Mutating an antibody Fv against a bacterial translation elongation factor-like protein

The site on this bacterial translation elongation factor-like protein posed a mixed chemical problem. Its strands carried valines and aromatic rings alongside a lysine, while its loops were rich in histidine, aspartate and other polar residues. An antibody covering such a surface has to bury the nonpolar parts while compensating the polar groups for the water they lose.

Target sequence: MAQKTLGQVTHYYDHVGVAVIKLSKGASLKKGDKVQIKGHTTDFSQNVGSLQVDHKDVESVKASDDFGMKVDQKVREGDQILTAA

Starting Fv: VH: QITLKESGPTLVKPTQTLTLTCTFSGFSLTTGFRLVSWIRQPPGKALEWLASILSDGDKLNNPSLKSRLTVTKDTSKNQVVLTMTNMDPVDTATYYCARLLMIRAIFAGFGVWGQGTLVTVSS VL: DIQMTQSPSSLSTSVGDRVTITCRASQGIYSDLAWYQQKPGKAPKLLIYAASRLHSGVASRFSGSGSGTDFTFTISSLQPEDVATYFCQQLHSRPLTFGQGTKLEIK

Folding the sequences together gives this model.
Amino acid sequence: MAQKTLGQVTHYYDHVGVAVIKLSKGASLKKGDKVQIKGHTTDFSQNVGSLQVDHKDVESVKASDDFGMKVDQKVREGDQILTAA
Amino acid sequence: QITLKESGPTLVKPTQTLTLTCTFSGFSLTTGFRLVSWIRQPPGKALEWLASILSDGDKLNNPSLKSRLTVTKDTSKNQVVLTMTNMDPVDTATYYCARLLMIRAIFAGFGVWGQGTLVTVSS
Amino acid sequence: DIQMTQSPSSLSTSVGDRVTITCRASQGIYSDLAWYQQKPGKAPKLLIYAASRLHSGVASRFSGSGSGTDFTFTISSLQPEDVATYFCQQLHSRPLTFGQGTKLEIK
């Protein structure tokens, strides 16, 4: 089963453990989804928890949204967000 | 409209414990990664970040003060409480609570502040 | 800890002049930097975020630039109401840290 790329990390705020993510065209995420975050020095899976768009908590996000996601471990710009294997 | 207001004692003796309450409105700390912080400013000096608490209950303390600080929240009362032990005259400052804003996935800064409360630590 | 160093510490200039304040971070912070204005007896007011973005309701004469470690705050034409102390702040790493401030006066 091939994993699909959902998006990539564009920034990381170390002080709060939040990644900024840009989703690929046509991709979406919702609270409760399981994702893998993978890059050169990064490889782990987590559930999608809180999502926030423009000061509001949301249940799902699309490629057109600017959003942040709390991440379980440090991530780096360019790390990929993949469907869980 | 988002507001925050600090309350607590304005005079504390050396060695006592300071407890300050931030009462806020216009948002909740129940979900998401919203963040309320305590920041102080000694007279004529720079602002110093003390502690933050997030909606998920995660707590962040300034490492230089970690052993002295406790931050908690009561989401049913829209309150965040700072406790700081072993107060000293050098801790005399105006204490603020403030909300960190997130704009289009950017942590922008502290966009909403309480009016501040001056706490004097003196014998 | 990331130290934020501002220059100058104080500045006295005339209405209509261009004001430039610099802020240097001791380590790279990307563009995770805010600028604040603080008047005596008042809480700080957020002016610029993400190094260069104007916060809502802030006059367009205020601007910011820079990334990494070197940042600049500019008032294009100083107005009487701009007398205040200005602070930079990094929002990248814990502990969150502020610059020591620049006191701006009109001569």

All structures and outcomes here came from computation, and none was measured in an experiment. Antibody residues carry the prefix H: or L: for the heavy or light chain, and residues without a prefix belong to the target. Numbering runs sequentially along each chain and follows no antibody scheme. Each variant was made from, and compared with, the best design up to that point, called the working design.

1. In this model, H:T31R appeared to leave the Fv no better or worse at binding the target. The CDR-H1 threonine had hydrogen-bonded to D57, and the arginine rested against that aspartate without forming a salt bridge. H:G32 lost its backbone hydrogen bond to S50, while H:F33 gained one to Q52 and reached M69 and K70. These changes may have cancelled out, and the threonine stayed.

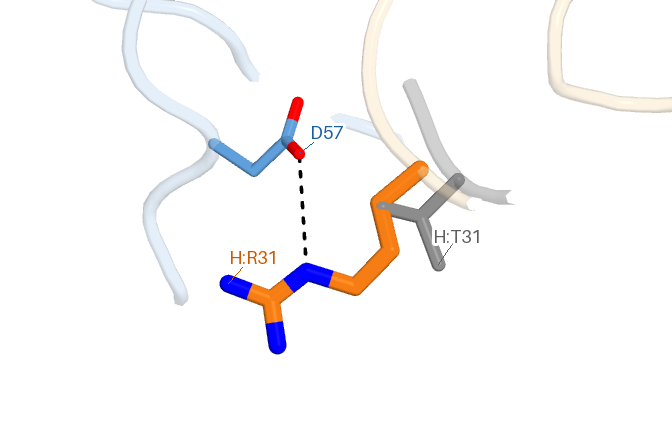
H:T31R beside D57, with the old side chain in gray, the new one in orange and the target in blue. Throughout, dashed lines are the polar contacts of just the one model drawn; the text follows the consensus of the predictions, so the two can differ.

2. The H:M102R variant was predicted to be as good a binder as the working design. This CDR-H3 position hydrogen-bonded to H55 through its backbone, which arginine did just as methionine had. Elsewhere, H:G32 replaced H:T31 as a partner of D57, CDR-H1 let go of S50, and contacts appeared with K70 and E77. The mutation was not kept.

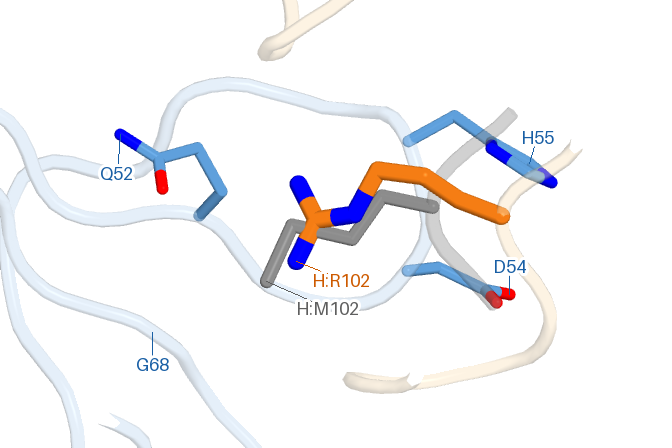
H:M102R with target residues Q52, D54, H55 and G68.

3. Modelled with the target, H:F33D was seemingly a weaker binder. The CDR-H1 phenylalanine had lain against V18, S50, Q52 and G68. The variant could not be placed reliably, so its contacts were unknown, but putting a carboxylate on a partly nonpolar patch would plausibly carry a desolvation cost. The working design was unchanged.

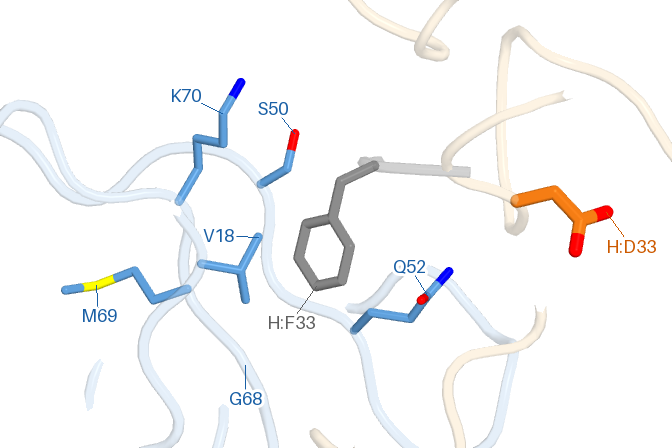
H:F33D laid onto the earlier design's pose, near V18, S50, Q52 and G68.

4. The prediction for L:L96S was affinity-neutral. Like the leucine before it, this CDR-L3 serine touched H15, and it added a backbone hydrogen bond to that histidine as L:L91 lost its own. H:W49 also met H15, and H:F33 reached M69 and K70. With one hydrogen bond traded for another there was apparently little net gain, and the leucine remained.

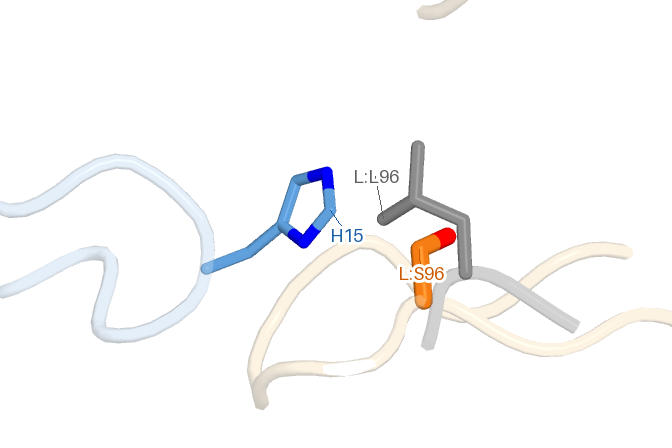
L:L96S next to target residue H15.

5. Relative to the working design, H:F33L made the Fv a better predicted binder. The aromatic ring had contacted V18, S50, Q52 and G68. Leucine packed only against G68, but its backbone hydrogen-bonded to Q52, and the backbone of H:G32 gained a bond to D57. A smaller hydrophobic side chain may have let CDR-H1 settle into better main-chain geometry. This mutation was carried forward.

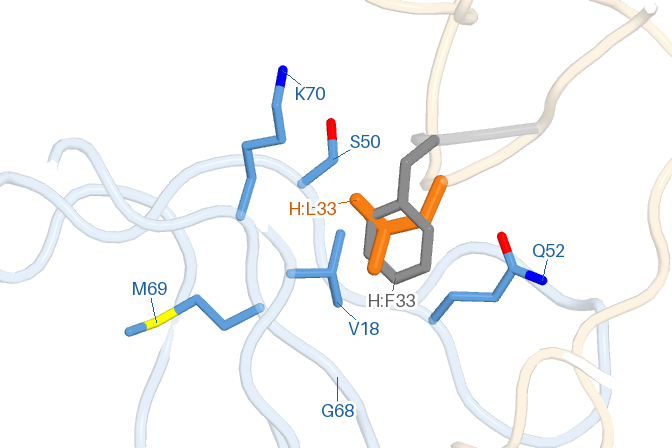
H:F33L among V18, S50, Q52, G68, M69 and K70.

6. The computed affinity of H:L33I came out even with that of the working design. Isoleucine preserved the backbone bond to Q52 and the G68 contact and also touched V18 and M69, while H:M102 lost its bond to H55. The position seemed to accept either aliphatic shape, and leucine was retained.

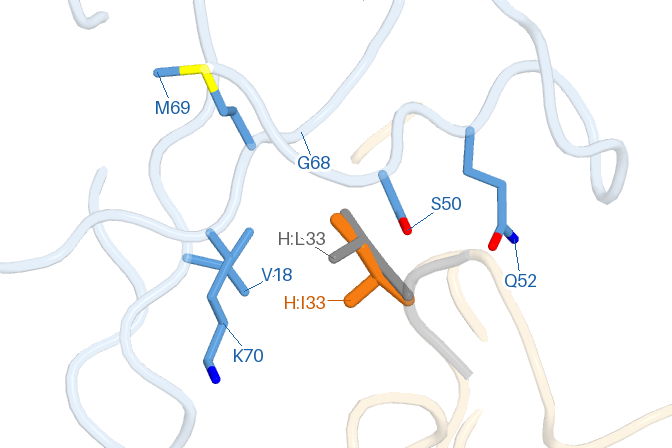
H:L33I with V18, Q52, G68 and M69 nearby.

7. In this model, H:A105G appeared to leave the Fv worse at binding. The CDR-H3 alanine had nestled against V20, D66 and F67, whereas glycine only grazed that area. Losing a methyl group removes packing and frees the backbone, and either could have contributed. Alanine stayed.

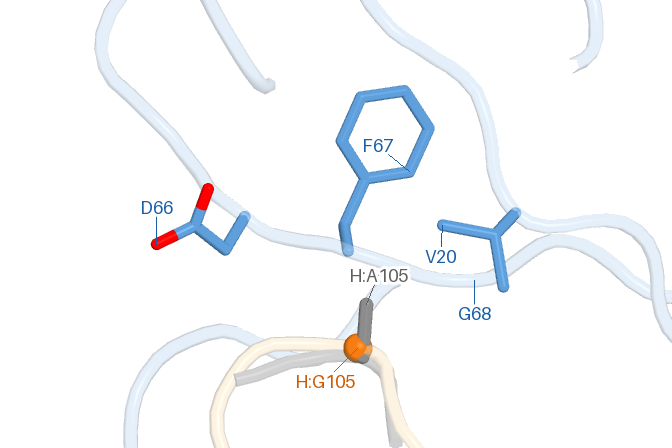
H:A105G facing V20, D66, F67 and G68.

8. The H:D56E variant was predicted to be a worse binder than the working design. The CDR-H2 aspartate had formed a salt bridge with K70, but glutamate hydrogen-bonded to S50 instead. The backbone bonds from H:G32 to D57 and from H:L33 to Q52 also disappeared. Since the charge was the same, the extra methylene probably put the carboxylate in a less useful place. The mutation was dropped.

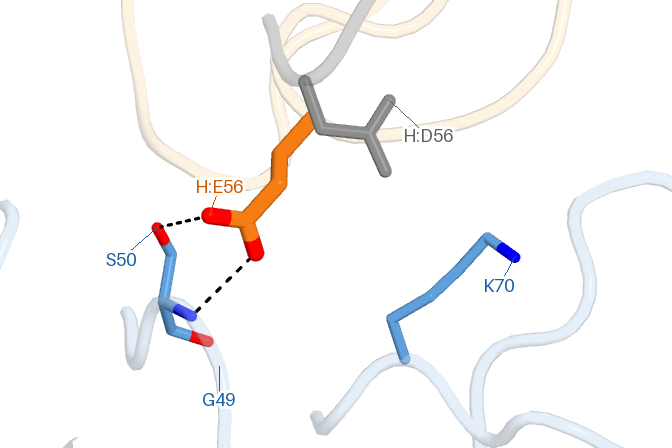
H:D56E with G49, S50 and K70.

9. Modelled in the complex, H:L33Q seemed a weaker binder. Glutamine kept the backbone bond to Q52 and exchanged leucine's packing on G68 for hydrogen bonds to the backbones of S50 and G68. An amide already bonds well with water, so these may not have repaid the cost of burying it. Leucine stayed in place.

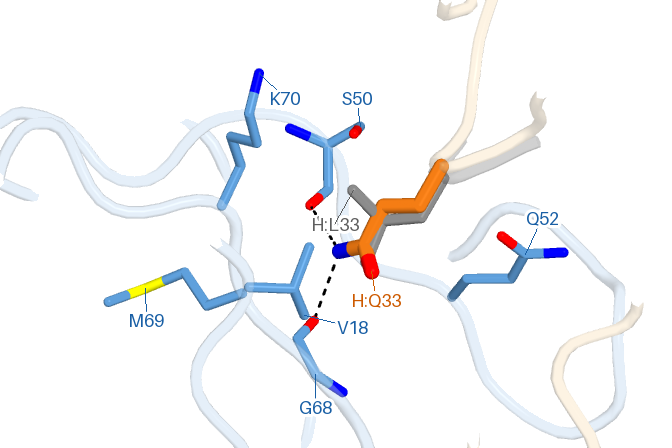
H:L33Q near V18, S50, Q52 and G68.

10. L:L91Q was computed to be affinity-neutral. The CDR-L3 leucine had made a backbone hydrogen bond to H15, while glutamine only brushed Y13 and H15. The contacts did not explain why that loss was tolerated, and the mutation was not adopted.

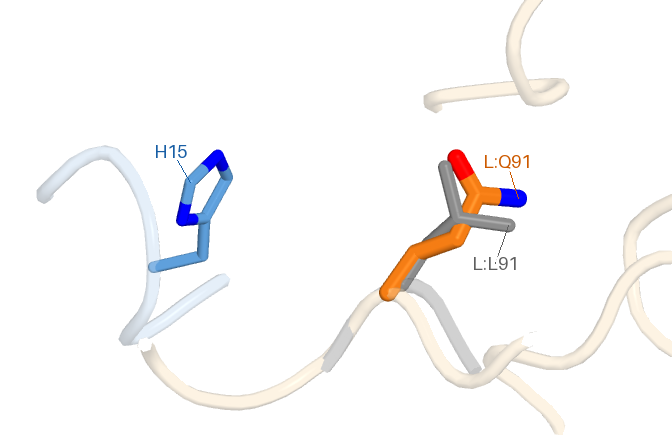
L:L91Q beside target residue H15.

11. Relative to the working design, L:D32F made the Fv a far poorer predicted binder. The CDR-L1 aspartate had hydrogen-bonded to H11 and sat against both H11 and Y13. No dependable arrangement emerged for the variant complex. A phenyl ring could not have supplied that hydrogen bond and may also have crowded the two target rings. Aspartate was kept.

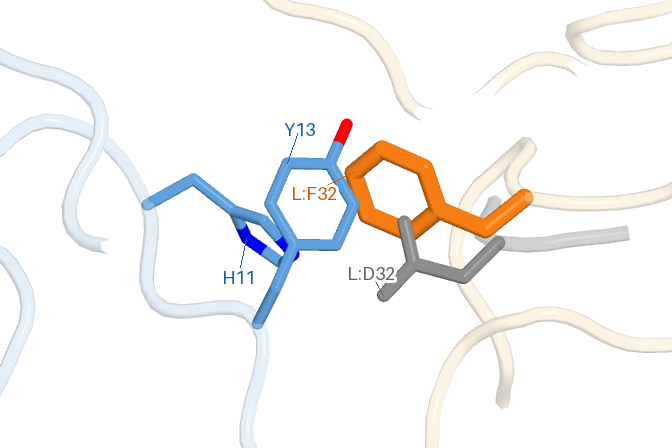
L:D32F with target residues H11 and Y13.

12. The modelled affinity of L:D32R came out behind that of the working design. Arginine reproduced the aspartate's bond to H11 and its packing on H11 and Y13. However, L:Y30 lost contact with H11, and the backbone bonds from L:H92 to D14 and H:G32 to D57 went, although H:L33 picked up V18 and K70. The longer, oppositely charged side chain may have shifted its neighbours, and it was not retained.

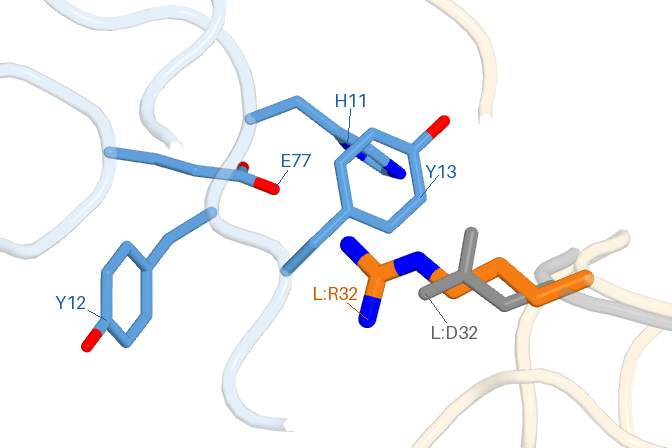
L:D32R among H11, Y12, Y13 and E77.

13. In this model, L:L96T appeared to leave the Fv far better at binding. Threonine lay against H15 as leucine had, while L:R94 gained a backbone hydrogen bond to D14 and H:M102 came to rest on Q52. Serine had been neutral on an earlier background, so small size or a hydroxyl alone seemed an unlikely cause. Threonine's beta branch may have helped shape CDR-L3, though the contacts only partly explained so large a gain. This became the working design.

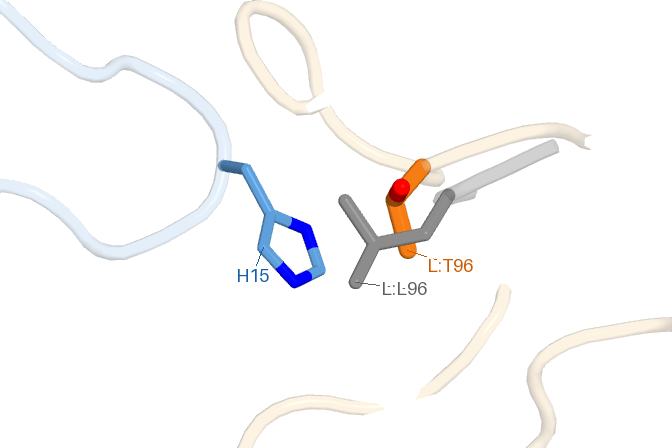
L:L96T alongside target residue H15.

14. The H:L54I variant was expected to bind worse than the working design. The CDR-H2 leucine had leaned on K70, but isoleucine scarcely reached K70 or V16, and H:L33 swapped its G68 contact for one with K70. Moving the branch closer to the backbone probably spoiled the fit against the lysine. Leucine was retained.

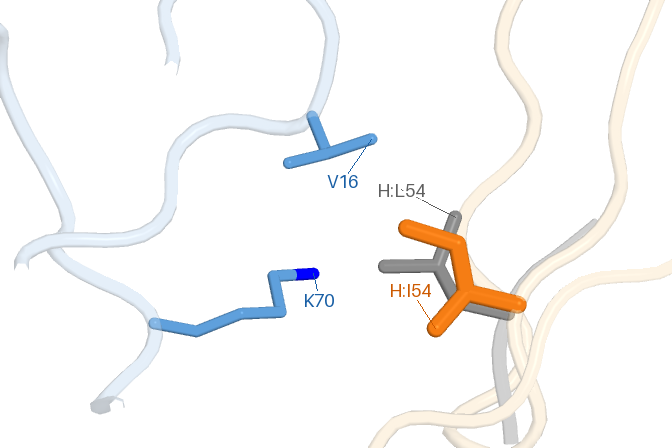
H:L54I with V16 and K70.

15. Modelled with the target, L:H92L was seemingly a stronger binder. This CDR-L3 position kept its backbone-to-backbone hydrogen bonds with D14 and H15 but gave up the histidine's bond to the Y12 backbone. No new contact accounted for the improvement, though leucine may have been cheaper to remove from water. The mutation joined the working design.

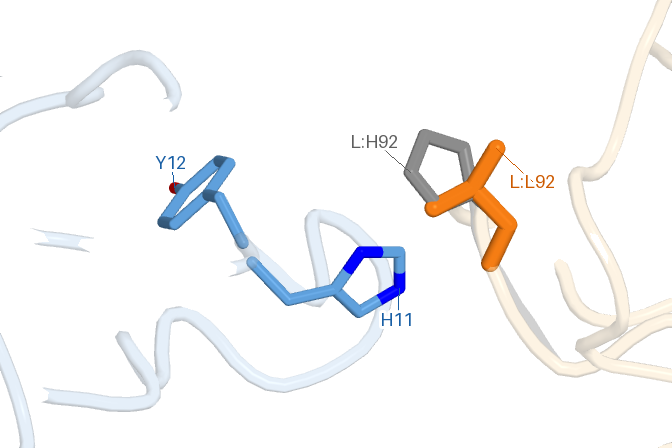
L:H92L near target residues H11 and Y12.

16. The prediction for H:F107V was affinity-reducing. The CDR-H3 phenylalanine had spanned Y13, V16 and V18, whereas valine kept only the packing and backbone bond with Y13. H:L33 lost Q52 and G68, and H:R34 lost its bond to H55. New contacts from H:I103 to H55 and L:T96 to H15 apparently could not make up for the ring's reach, so phenylalanine stayed.

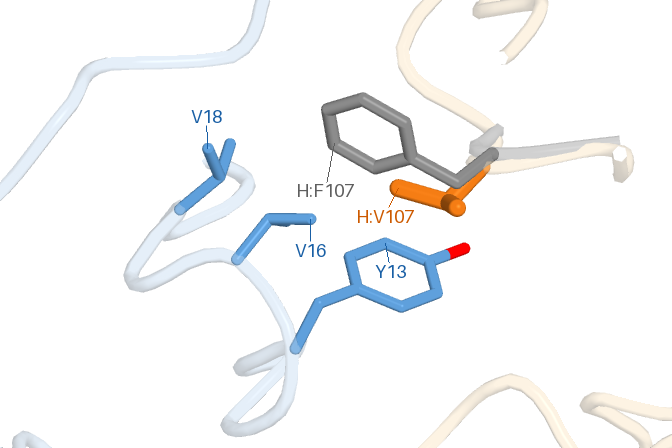
H:F107V facing Y13, V16 and V18.

17. Tried on the updated working design, H:A105G made the Fv a far poorer predicted binder. Alanine's packing against V20, D66 and F67 again dwindled to glancing contact. This time H:M102 also left Q52 and H:R104 left D66, while H:L33 gained V18. The alanine thus seemed to help seat a wider stretch of CDR-H3, and it was kept.

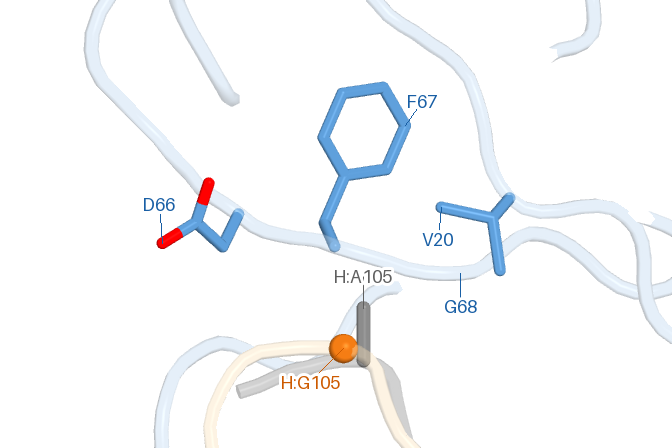
H:A105G with V20, D66, F67 and G68.

18. Set against the working design, the computed affinity of L:R94G came out far behind. Glycine preserved the backbone bond to D14 but lost the arginine's packing on H15, and H:M102 came away from Q52. The arginine had made no salt bridge to the target, so its value probably lay in covering the histidine or keeping CDR-L3 less flexible. The mutation was discarded.

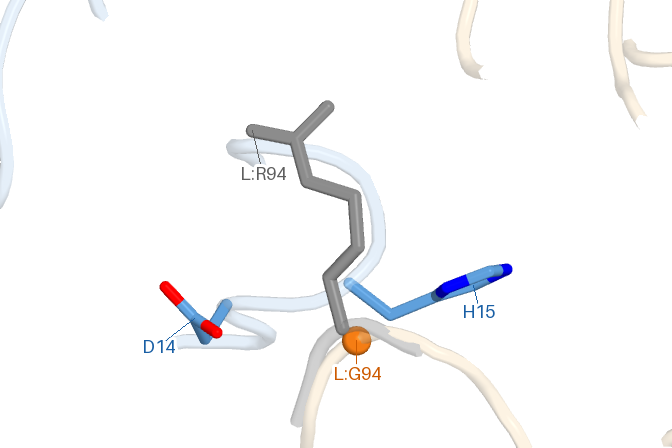
L:R94G beside D14 and H15.

The best design overall was H:F33L/L:L96T/L:H92L. It was predicted to bind far better than the starting Fv, and its interface was modelled with confidence.

Final Fv: VH: QITLKESGPTLVKPTQTLTLTCTFSGFSLTTGLRLVSWIRQPPGKALEWLASILSDGDKLNNPSLKSRLTVTKDTSKNQVVLTMTNMDPVDTATYYCARLLMIRAIFAGFGVWGQGTLVTVSS VL: DIQMTQSPSSLSTSVGDRVTITCRASQGIYSDLAWYQQKPGKAPKLLIYAASRLHSGVASRFSGSGSGTDFTFTISSLQPEDVATYFCQQLLSRPTTFGQGTKLEIK

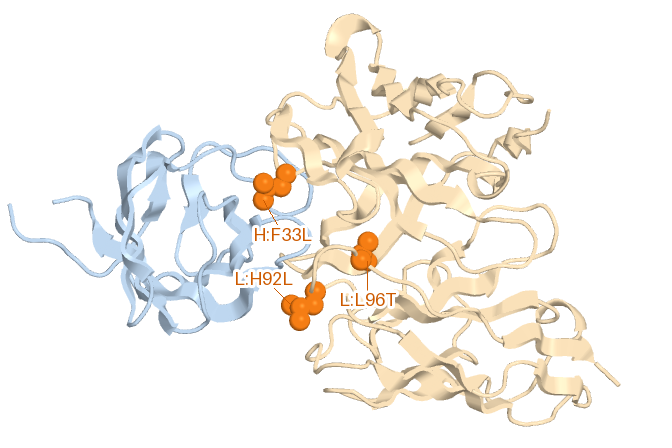
The whole final complex, with the target in pale blue, the Fv in pale orange and the side chains that differ from the start as orange spheres.

Taken together, the predictions favored closely sized hydrophobic side chains over the target's strands. That meant phenylalanine at H:107 across Y13, V16 and V18, and alanine at H:105 against V20, D66 and F67. At H:33, beside G68, they favored leucine or isoleucine over the aromatic, amide and acidic alternatives.

Around K70, they favored leucine at H:54 and the short carboxylate of H:D56. H:D58 also paired with K70, and H:R34 with D57, although neither was mutated to test its contribution.

Along the stretch from H11 to H15, the predictions favored aspartate at L:32 and a CDR-L3 backbone hydrogen-bonded to D14 and H15, with leucine at L:92, arginine at L:94 and threonine at L:96. H:31, H:102 and L:91 each tolerated the one replacement tried.

The changes to avoid, by these predictions, were glycine at H:105 or L:94, a large side chain at L:32, a polar one at H:33 and a small one at H:107. Near K70, even a conservative change in length or branching lowered the predicted affinity.